The target is a DinB-like domain-containing protein.

Target sequence: MSDANDQIPSGEIVPDDKDWTWTLTRPCPECGFEASAVGPELVPGSIAVLTRPWAKVLARADVRDRPAPGVWSALEYACHVRDVCALFAERTRLMLTEQSPRFANWDQDATAIEKSYRRADPDVVAGELAAAAQAYVESYAGVSGEQWDRPGVRSNGSEFTVLTLGQYGLHDLAHHLWDVRAAH

Starting binder: QEKIKLTKKEKKFLIQFAVGGYNFYEEEIKKLKKSGASEEEIDEVDDDLDEFVDGALDILFKARQRKQ

Structure prediction before any mutation:
Amino acid sequence: MSDANDQIPSGEIVPDDKDWTWTLTRPCPECGFEASAVGPELVPGSIAVLTRPWAKVLARADVRDRPAPGVWSALEYACHVRDVCALFAERTRLMLTEQSPRFANWDQDATAIEKSYRRADPDVVAGELAAAAQAYVESYAGVSGEQWDRPGVRSNGSEFTVLTLGQYGLHDLAHHLWDVRAAH
Amino acid sequence: QEKIKLTKKEKKFLIQFAVGGYNFYEEEIKKLKKSGASEEEIDEVDDDLDEFVDGALDILFKARQRKQ
């Protein structure tokens, strides 16, 4: 298959701002998700809710079809969500076990090409995404009290707590689910 | 396309409702499995869970911030 179209990046990359608190304090102007409405008690359940629909999305007859040049297919978004879940689960575990860990930036577009998202098997991805989502839910198991305030830092300088990393991750999950529902 | 304007408190309630319903259905599935229910019975509840989640998310994604 032609690999030139496989290198066209997916849609939305959140701009690298000095201050990411606006995503945590205001509704997303596109998907409407309001991350700050999700308190600690709702984080793990919200991950489960926001990842549940992907099994049906991955069963769509047009799951491999890009709706336009430069716009990812539902399959490609599902692969991305799987990898977001795995990455954020690991970051959360590190924040709970290490003192203020630092995280490298993640190149979402390079990963999509390296892992050939466009050619993935939807049935395999459904299983992988479900497992990664469960691991993400479990990364918050037992988080209580002051643990919610434990810090972590991305290499770009963005500072998070366990709570605000969870809220930030929930917006990413909601936004990409919105992407595949809005386009369909 | 219909737009629903909700306050932050109303969005929080809908998120709580979505999580609560998800947990309710998951517990029902666990009870059915423990009691030896058929795969068909379990799948029916699993489908209800999917429909519940889809409905909750439709509302949440259509919501717009109401002016205070």

All structures and outcomes here come from comparing computed predictions, and none has been measured.

## Mutant 1

The starting binder, the first reference, receives alanine in place of Asp50, arginine in place of Leu57, glutamine in place of Phe61 and asparagine in place of Gln65. The modelled interface deteriorates sharply, and the binder cannot be placed reliably.

In the reference's second helix, Asp50 forms a salt bridge with target Arg52, while Phe61 rests against target Ala174, Leu177, Trp178 and Arg181. Removing both a charge pair and a hydrophobic anchor is a plausible cause.

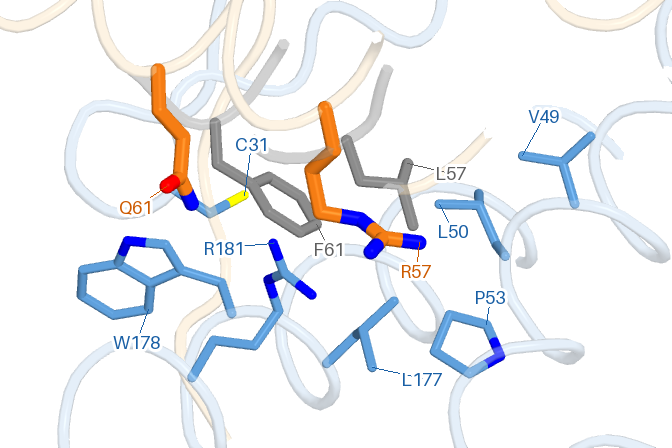
Gln61 and Arg57 overlaid on the reference pose near target Leu177, Trp178 and Arg181, with old side chains gray, new ones orange and target residues blue. Here and below, any dashes link polar atoms that lie close in one sampled model; the text follows the consensus of the predictions, so the two can differ.

## Mutant 2

With tryptophan in place of Lys12 and Tyr22, and tyrosine in place of Asp50 and Leu57, the binder comes out far behind in the prediction.

No dependable pose emerges. Tyr22, on the first helix, already lies against target Ala48, Val49 and Arg52, and Leu57 grazes a largely nonpolar patch, so larger rings may not fit.

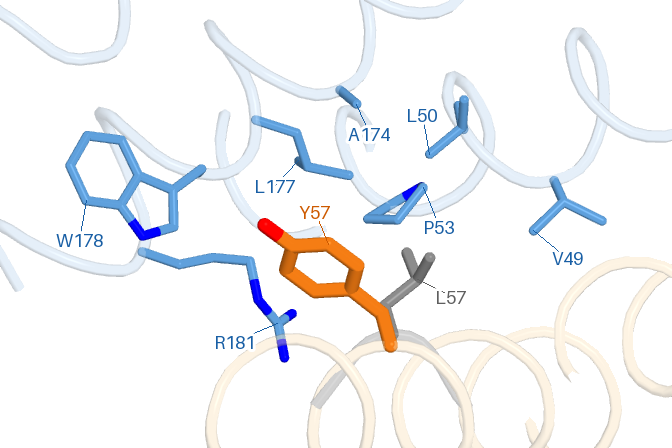
Tyr57 overlaid on the reference pose near target Val49, Pro53 and Leu177.

## Mutant 3

The edits are tyrosine in place of Ala18, tryptophan in place of Leu57, glutamate in place of Asp58 and glutamine in place of Arg64. The modelled interface deteriorates greatly.

Trp57 gains packing against target Leu177 and Arg181, but Glu58 fails to keep the salt bridge to that arginine, which also loses contacts with binder Asp54 and Phe61. Tyr18 only brushes target Val49, where alanine sat snugly. The added bulk may hold the surfaces apart.

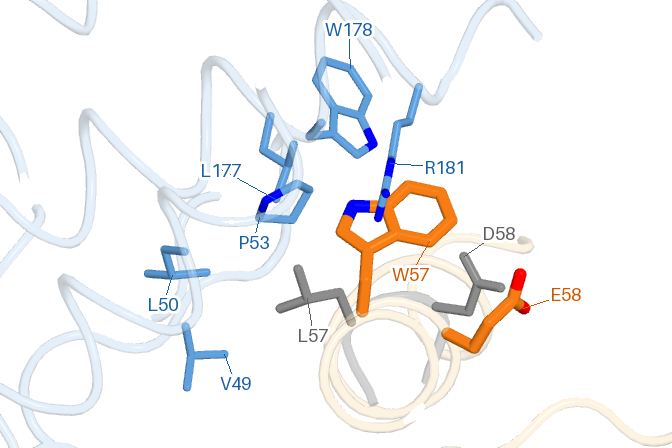
Trp57 and Glu58 with target Leu177, Trp178 and Arg181.

## Mutant 4

Alanine in place of Lys8, valine in place of Lys12 and Leu49, and tyrosine in place of Val53 leave the binder far behind in the prediction.

Its placement is uncertain. Alanine cannot reproduce the hydrogen bond from Lys8 to target Ser36, and tyrosine may be too large where Val53 meets target Arg52 and Pro53.

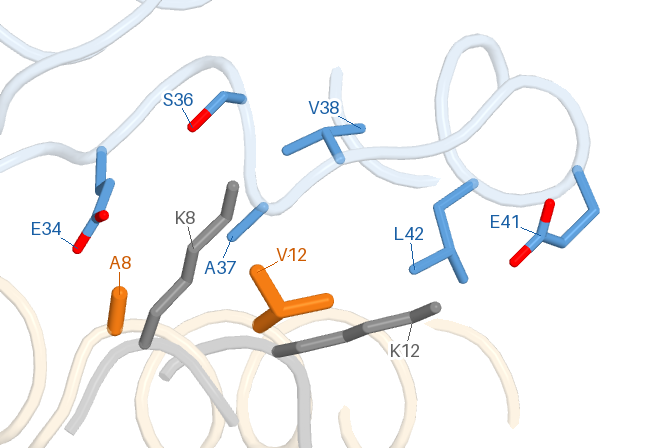
Ala8 and Val12 overlaid on the reference pose near target Glu34, Ser36 and Ala37.

## Mutant 5

This mutant has arginine in place of Lys8, tryptophan in place of Ile15, glutamate in place of Asp46 and leucine in place of Val53. The modelled interface improves, and all four edits enter the reference.

On the first helix, Ile15 lay against target Val38; the broad indole of Trp15 also reaches target Phe33, Ser46, Val49 and Leu50. Covering this mostly hydrophobic surface probably helps, although the edit is not tested alone. Glu46 preserves the bonds to target Arg52, Leu53 trades target Pro53 for Val49, and Arg8 lacks lysine's hydrogen bond.

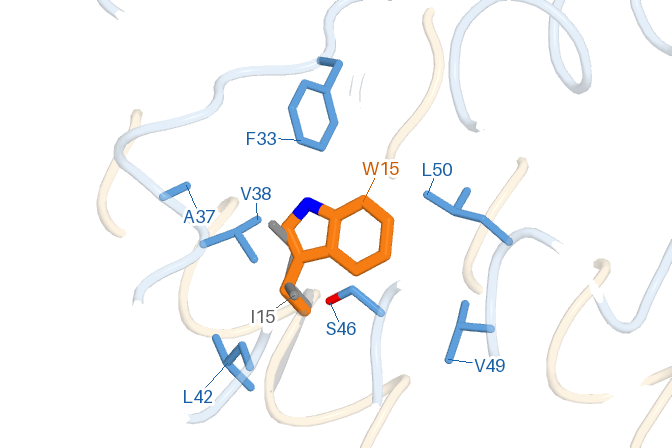
Tryptophan in place of Ile15, among target Phe33, Val38, Val49 and Leu50.

## Mutant 6

Next come leucine in place of Gln16, serine in place of Ala18, phenylalanine in place of Leu49 and glutamate in place of Phe61. The modelled interface deteriorates severely.

The binder shifts, and of the old ring's partners Glu61 retains only target Trp178. A carboxylate probably suits this nonpolar site poorly. Ser18 also slips from target Val49, while Leu16 and Phe49 keep their predecessors' partners.

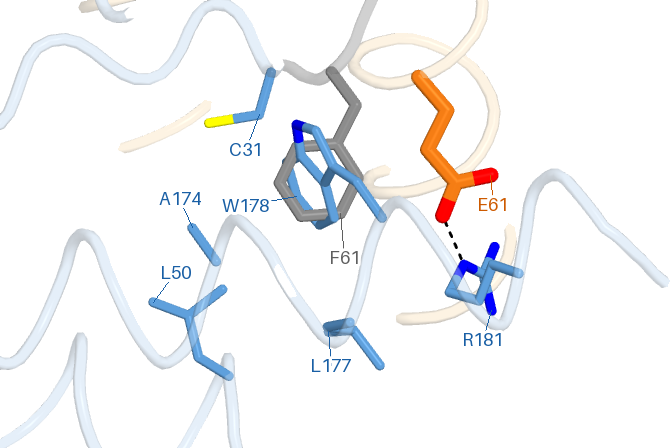
Glutamate in place of Phe61, near target Ala174, Leu177 and Trp178.

## Mutant 7

With lysine in place of Arg8, phenylalanine in place of Trp15, isoleucine in place of Leu53 and arginine in place of Lys62, the binder comes out about level in the prediction. The reference stays.

Phe15 covers most of tryptophan's patch, suggesting that a smaller aromatic ring can serve. Lys8 regains its bond to target Ser36 and Ile53 adds target Pro53, whereas Arg62 loses touch with target Pro29 and Gly32.

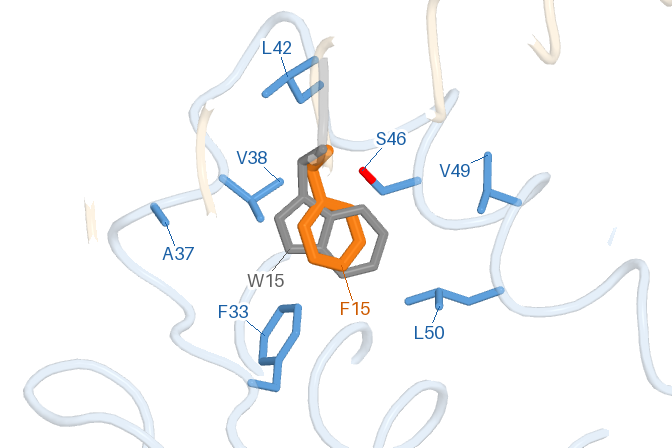
Phenylalanine in place of Trp15, among target Phe33, Val38 and Leu50.

## Mutant 8

The binder takes glutamate in place of Arg8, alanine in place of Leu49 and Leu57, and lysine in place of Leu53. It falls far behind in the prediction.

No trustworthy pose results. The second helix gives up nonpolar bulk facing target Val49 and Arg52, and both new charges may be repelled: Glu8 by target Glu34, Lys53 by target Arg52.

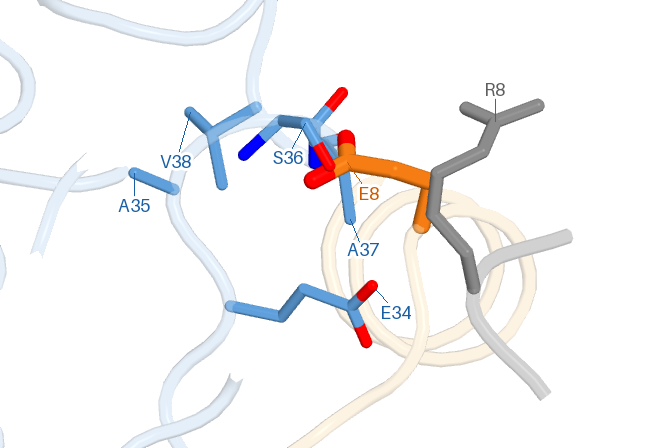
Glu8 overlaid on the reference pose near target Glu34, Ser36 and Ala37.

## Mutant 9

Tyrosine in place of Lys11, valine in place of Lys12, methionine in place of Gln16 and glutamine in place of Glu46 leave the modelled interface essentially unchanged. None is kept.

Tyr11 exchanges a salt bridge with target Glu34 for a hydrogen bond to its backbone, and Gln46 holds target Arg52 through hydrogen bonds. Neutral partners thus appear workable. Val12 and Met16 still meet target Ala37 and Leu42, respectively.

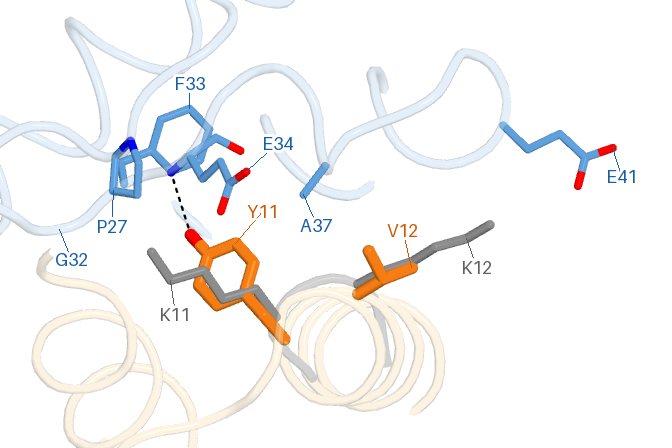
Tyr11 and Val12 beside target Glu34 and Ala37.

## Mutant 10

Here the edits are glutamine in place of Arg8, phenylalanine in place of Leu49, serine in place of Asp58 and leucine in place of Phe61. The prediction is roughly a tie, so the reference stands.

Ser58 engages target Arg181 with a hydrogen bond instead of a salt bridge, and Gln8 bonds to target Glu34 and Ser36. Leu61 settles against target Phe33 and Ala174, perhaps preserving enough hydrophobic contact to replace the ring.

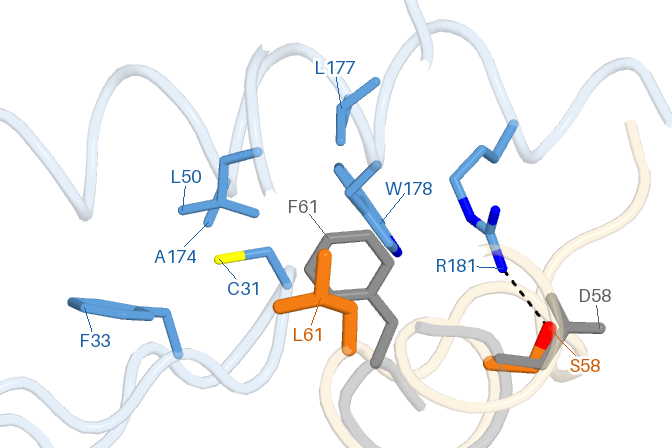
Leu61 and Ser58 with target Phe33, Ala174 and Arg181.

## Mutant 11

Given lysine in place of Arg8, phenylalanine in place of Tyr22, glutamine in place of Leu57 and tryptophan in place of Phe61, the modelled interface deteriorates steeply.

Lys8 and Phe22 keep the old packing, which points toward the second helix. Trp61 reaches target Gly32 and Leu50 but abandons target Leu177, Trp178 and Arg181, while Gln57 puts an amide in largely nonpolar surroundings. Binder Asp54 also loses its salt bridge to target Arg181.

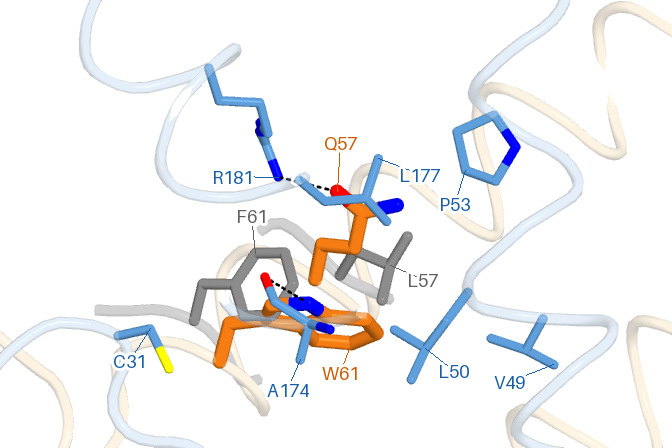
Trp61 and Gln57 near target Leu50, Ala174 and Leu177.

## Mutant 12

This mutant carries methionine in place of Leu6, glutamate in place of Phe13, tyrosine in place of Leu60 and valine in place of Gln65. It comes out ahead in the prediction and becomes the reference.

Leu60, late in the second helix, only skimmed target Cys31. Tyr60 lays its ring against target Phe33 and hydrogen-bonds to the backbone of target Glu34. The other edited residues make no lasting target contact, so tyrosine is the likeliest contributor, though indirect effects remain possible. Elsewhere, binder Trp15 and Arg64 gain hydrogen bonds to target Ser46 and Glu30, respectively.

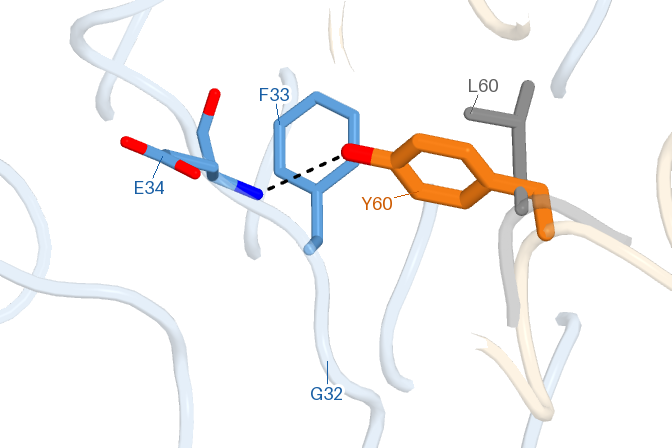
Tyrosine in place of Leu60, beside target Gly32, Phe33 and Glu34.

## Mutant 13

With alanine in place of Gln16, valine in place of Glu46 and Phe61, and isoleucine in place of Tyr60, the modelled interface deteriorates.

The binder moves. Val46 cannot form glutamate's bonds to target Arg52, Ile60 hardly reaches the loop that tyrosine held, and Val61 keeps only target Ala174. Hydrophobicity without reach or polar groups seems insufficient here.

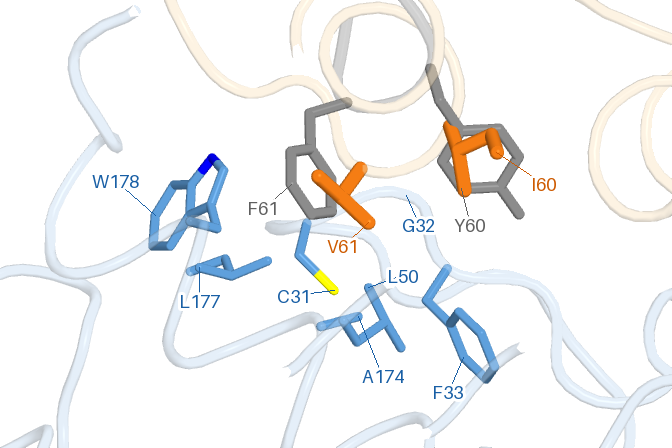
Val61 and Ile60 near target Cys31, Phe33 and Ala174.

## Mutant 14

Aspartate in place of Arg8, phenylalanine in place of Tyr22, and glutamine in place of Asp50 and Phe61 put the binder far behind in the prediction.

The pose is unresolved, so only the old contacts offer clues. The edits remove salt bridges to target Glu34, Arg52 and Lys56, along with the ring lying against target Trp178.

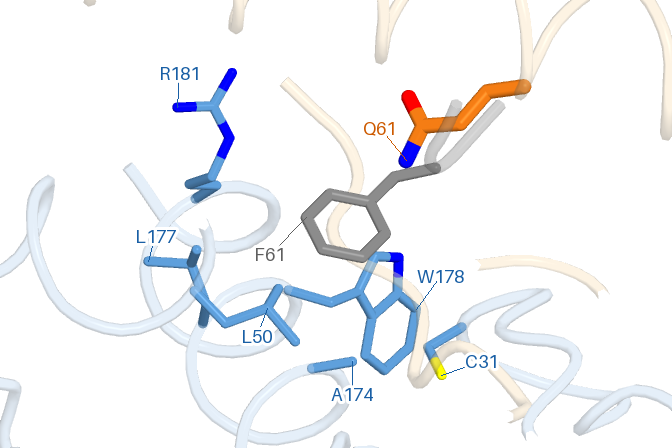
Gln61 overlaid on the reference pose near target Ala174, Leu177 and Trp178.

## Mutant 15

The binder receives alanine in place of Glu26, phenylalanine in place of Leu57, arginine in place of Tyr60 and valine in place of Phe61. Its modelled interface deteriorates heavily.

Ala26 forfeits a salt bridge to target Arg52, Arg60 leaves target Phe33 and Glu34, and Val61 finds no stable partner. New packing by Phe57 against target Val49 and His184 apparently cannot compensate.

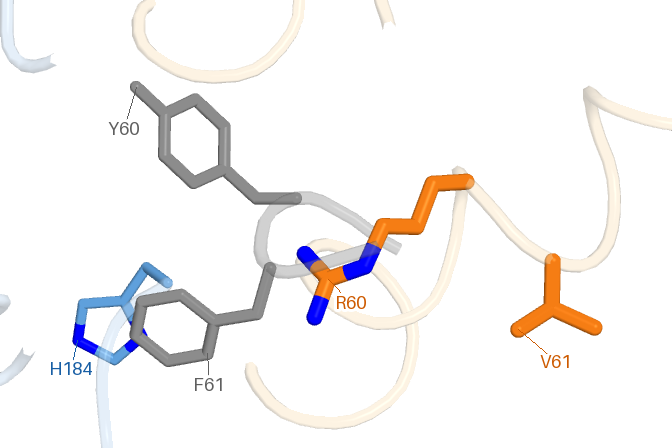
Val61 and Arg60 with target His184, the old binder overlaid on the new pose.

## Mutant 16

The edits are proline in place of Val19, arginine in place of Glu46, alanine in place of Tyr60 and phenylalanine in place of Arg64. The mutant comes out far behind in the prediction.

It has no credible pose. Proline may distort the first helix where valine met target Leu42 and Gly45, Arg46 would face a like charge in target Arg52, and alanine lacks tyrosine's reach to the loop.

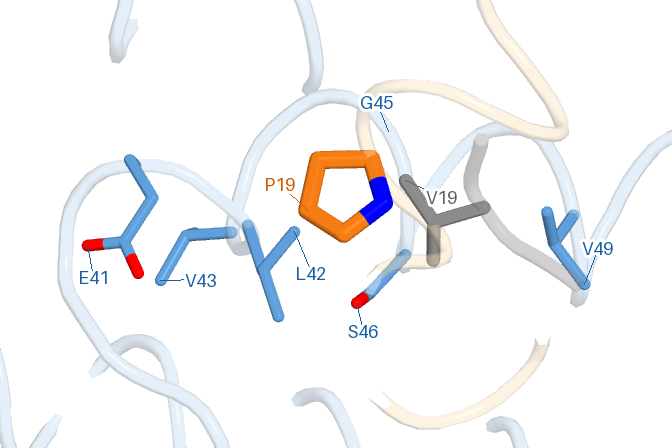
Pro19 overlaid on the reference pose near target Leu42 and Gly45.

## What the target favors

The best design overall is mutant 12, which includes the edits of mutant 5: QEKIKMTRKEKKELWQFAVGGYNFYEEEIKKLKKSGASEEEIDEVEDDLDEFLDGALDIYFKARVRKQ

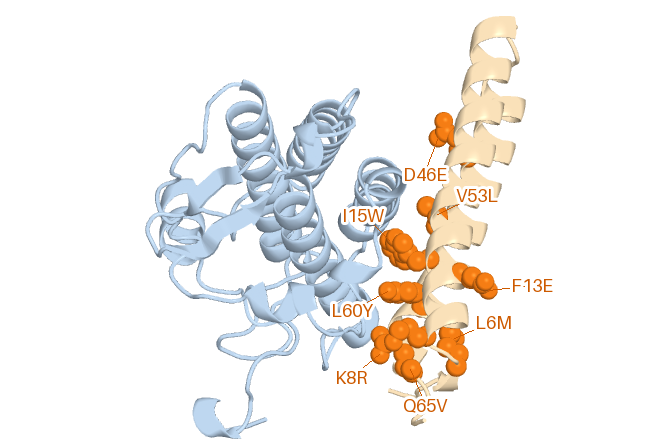
The final complex, with the target pale blue, the binder pale orange and side chains that differ from the start as orange spheres.

Because edits always come in groups, preferences at single positions are inferences. The predictions favor three anchors on the binder: tryptophan or phenylalanine at 15 against target Phe33 and Leu50, tyrosine at 60 against target Phe33 and Glu34, and phenylalanine at 61 against target Ala174, Leu177, Trp178 and Arg181. Leucine appears tolerable at 61. Moderate aliphatic side chains suit 53 and 57, and every mutant replacing Leu57 falls far behind, although its light contacts do not explain why.

Around this core, the predictions favor acidic binder residues at 26, 46, 50 and 54, facing target Arg52, Lys56 and Arg181, with glutamine acceptable at 46. Arginine, lysine or glutamine suits binder position 8, near target Glu34. They disfavor designs that lose Asp50 or place an acid at 8, proline at 19, a positive charge at 46 or 53, large rings at 18, 53 or 57, or a polar residue, valine or tryptophan at 61.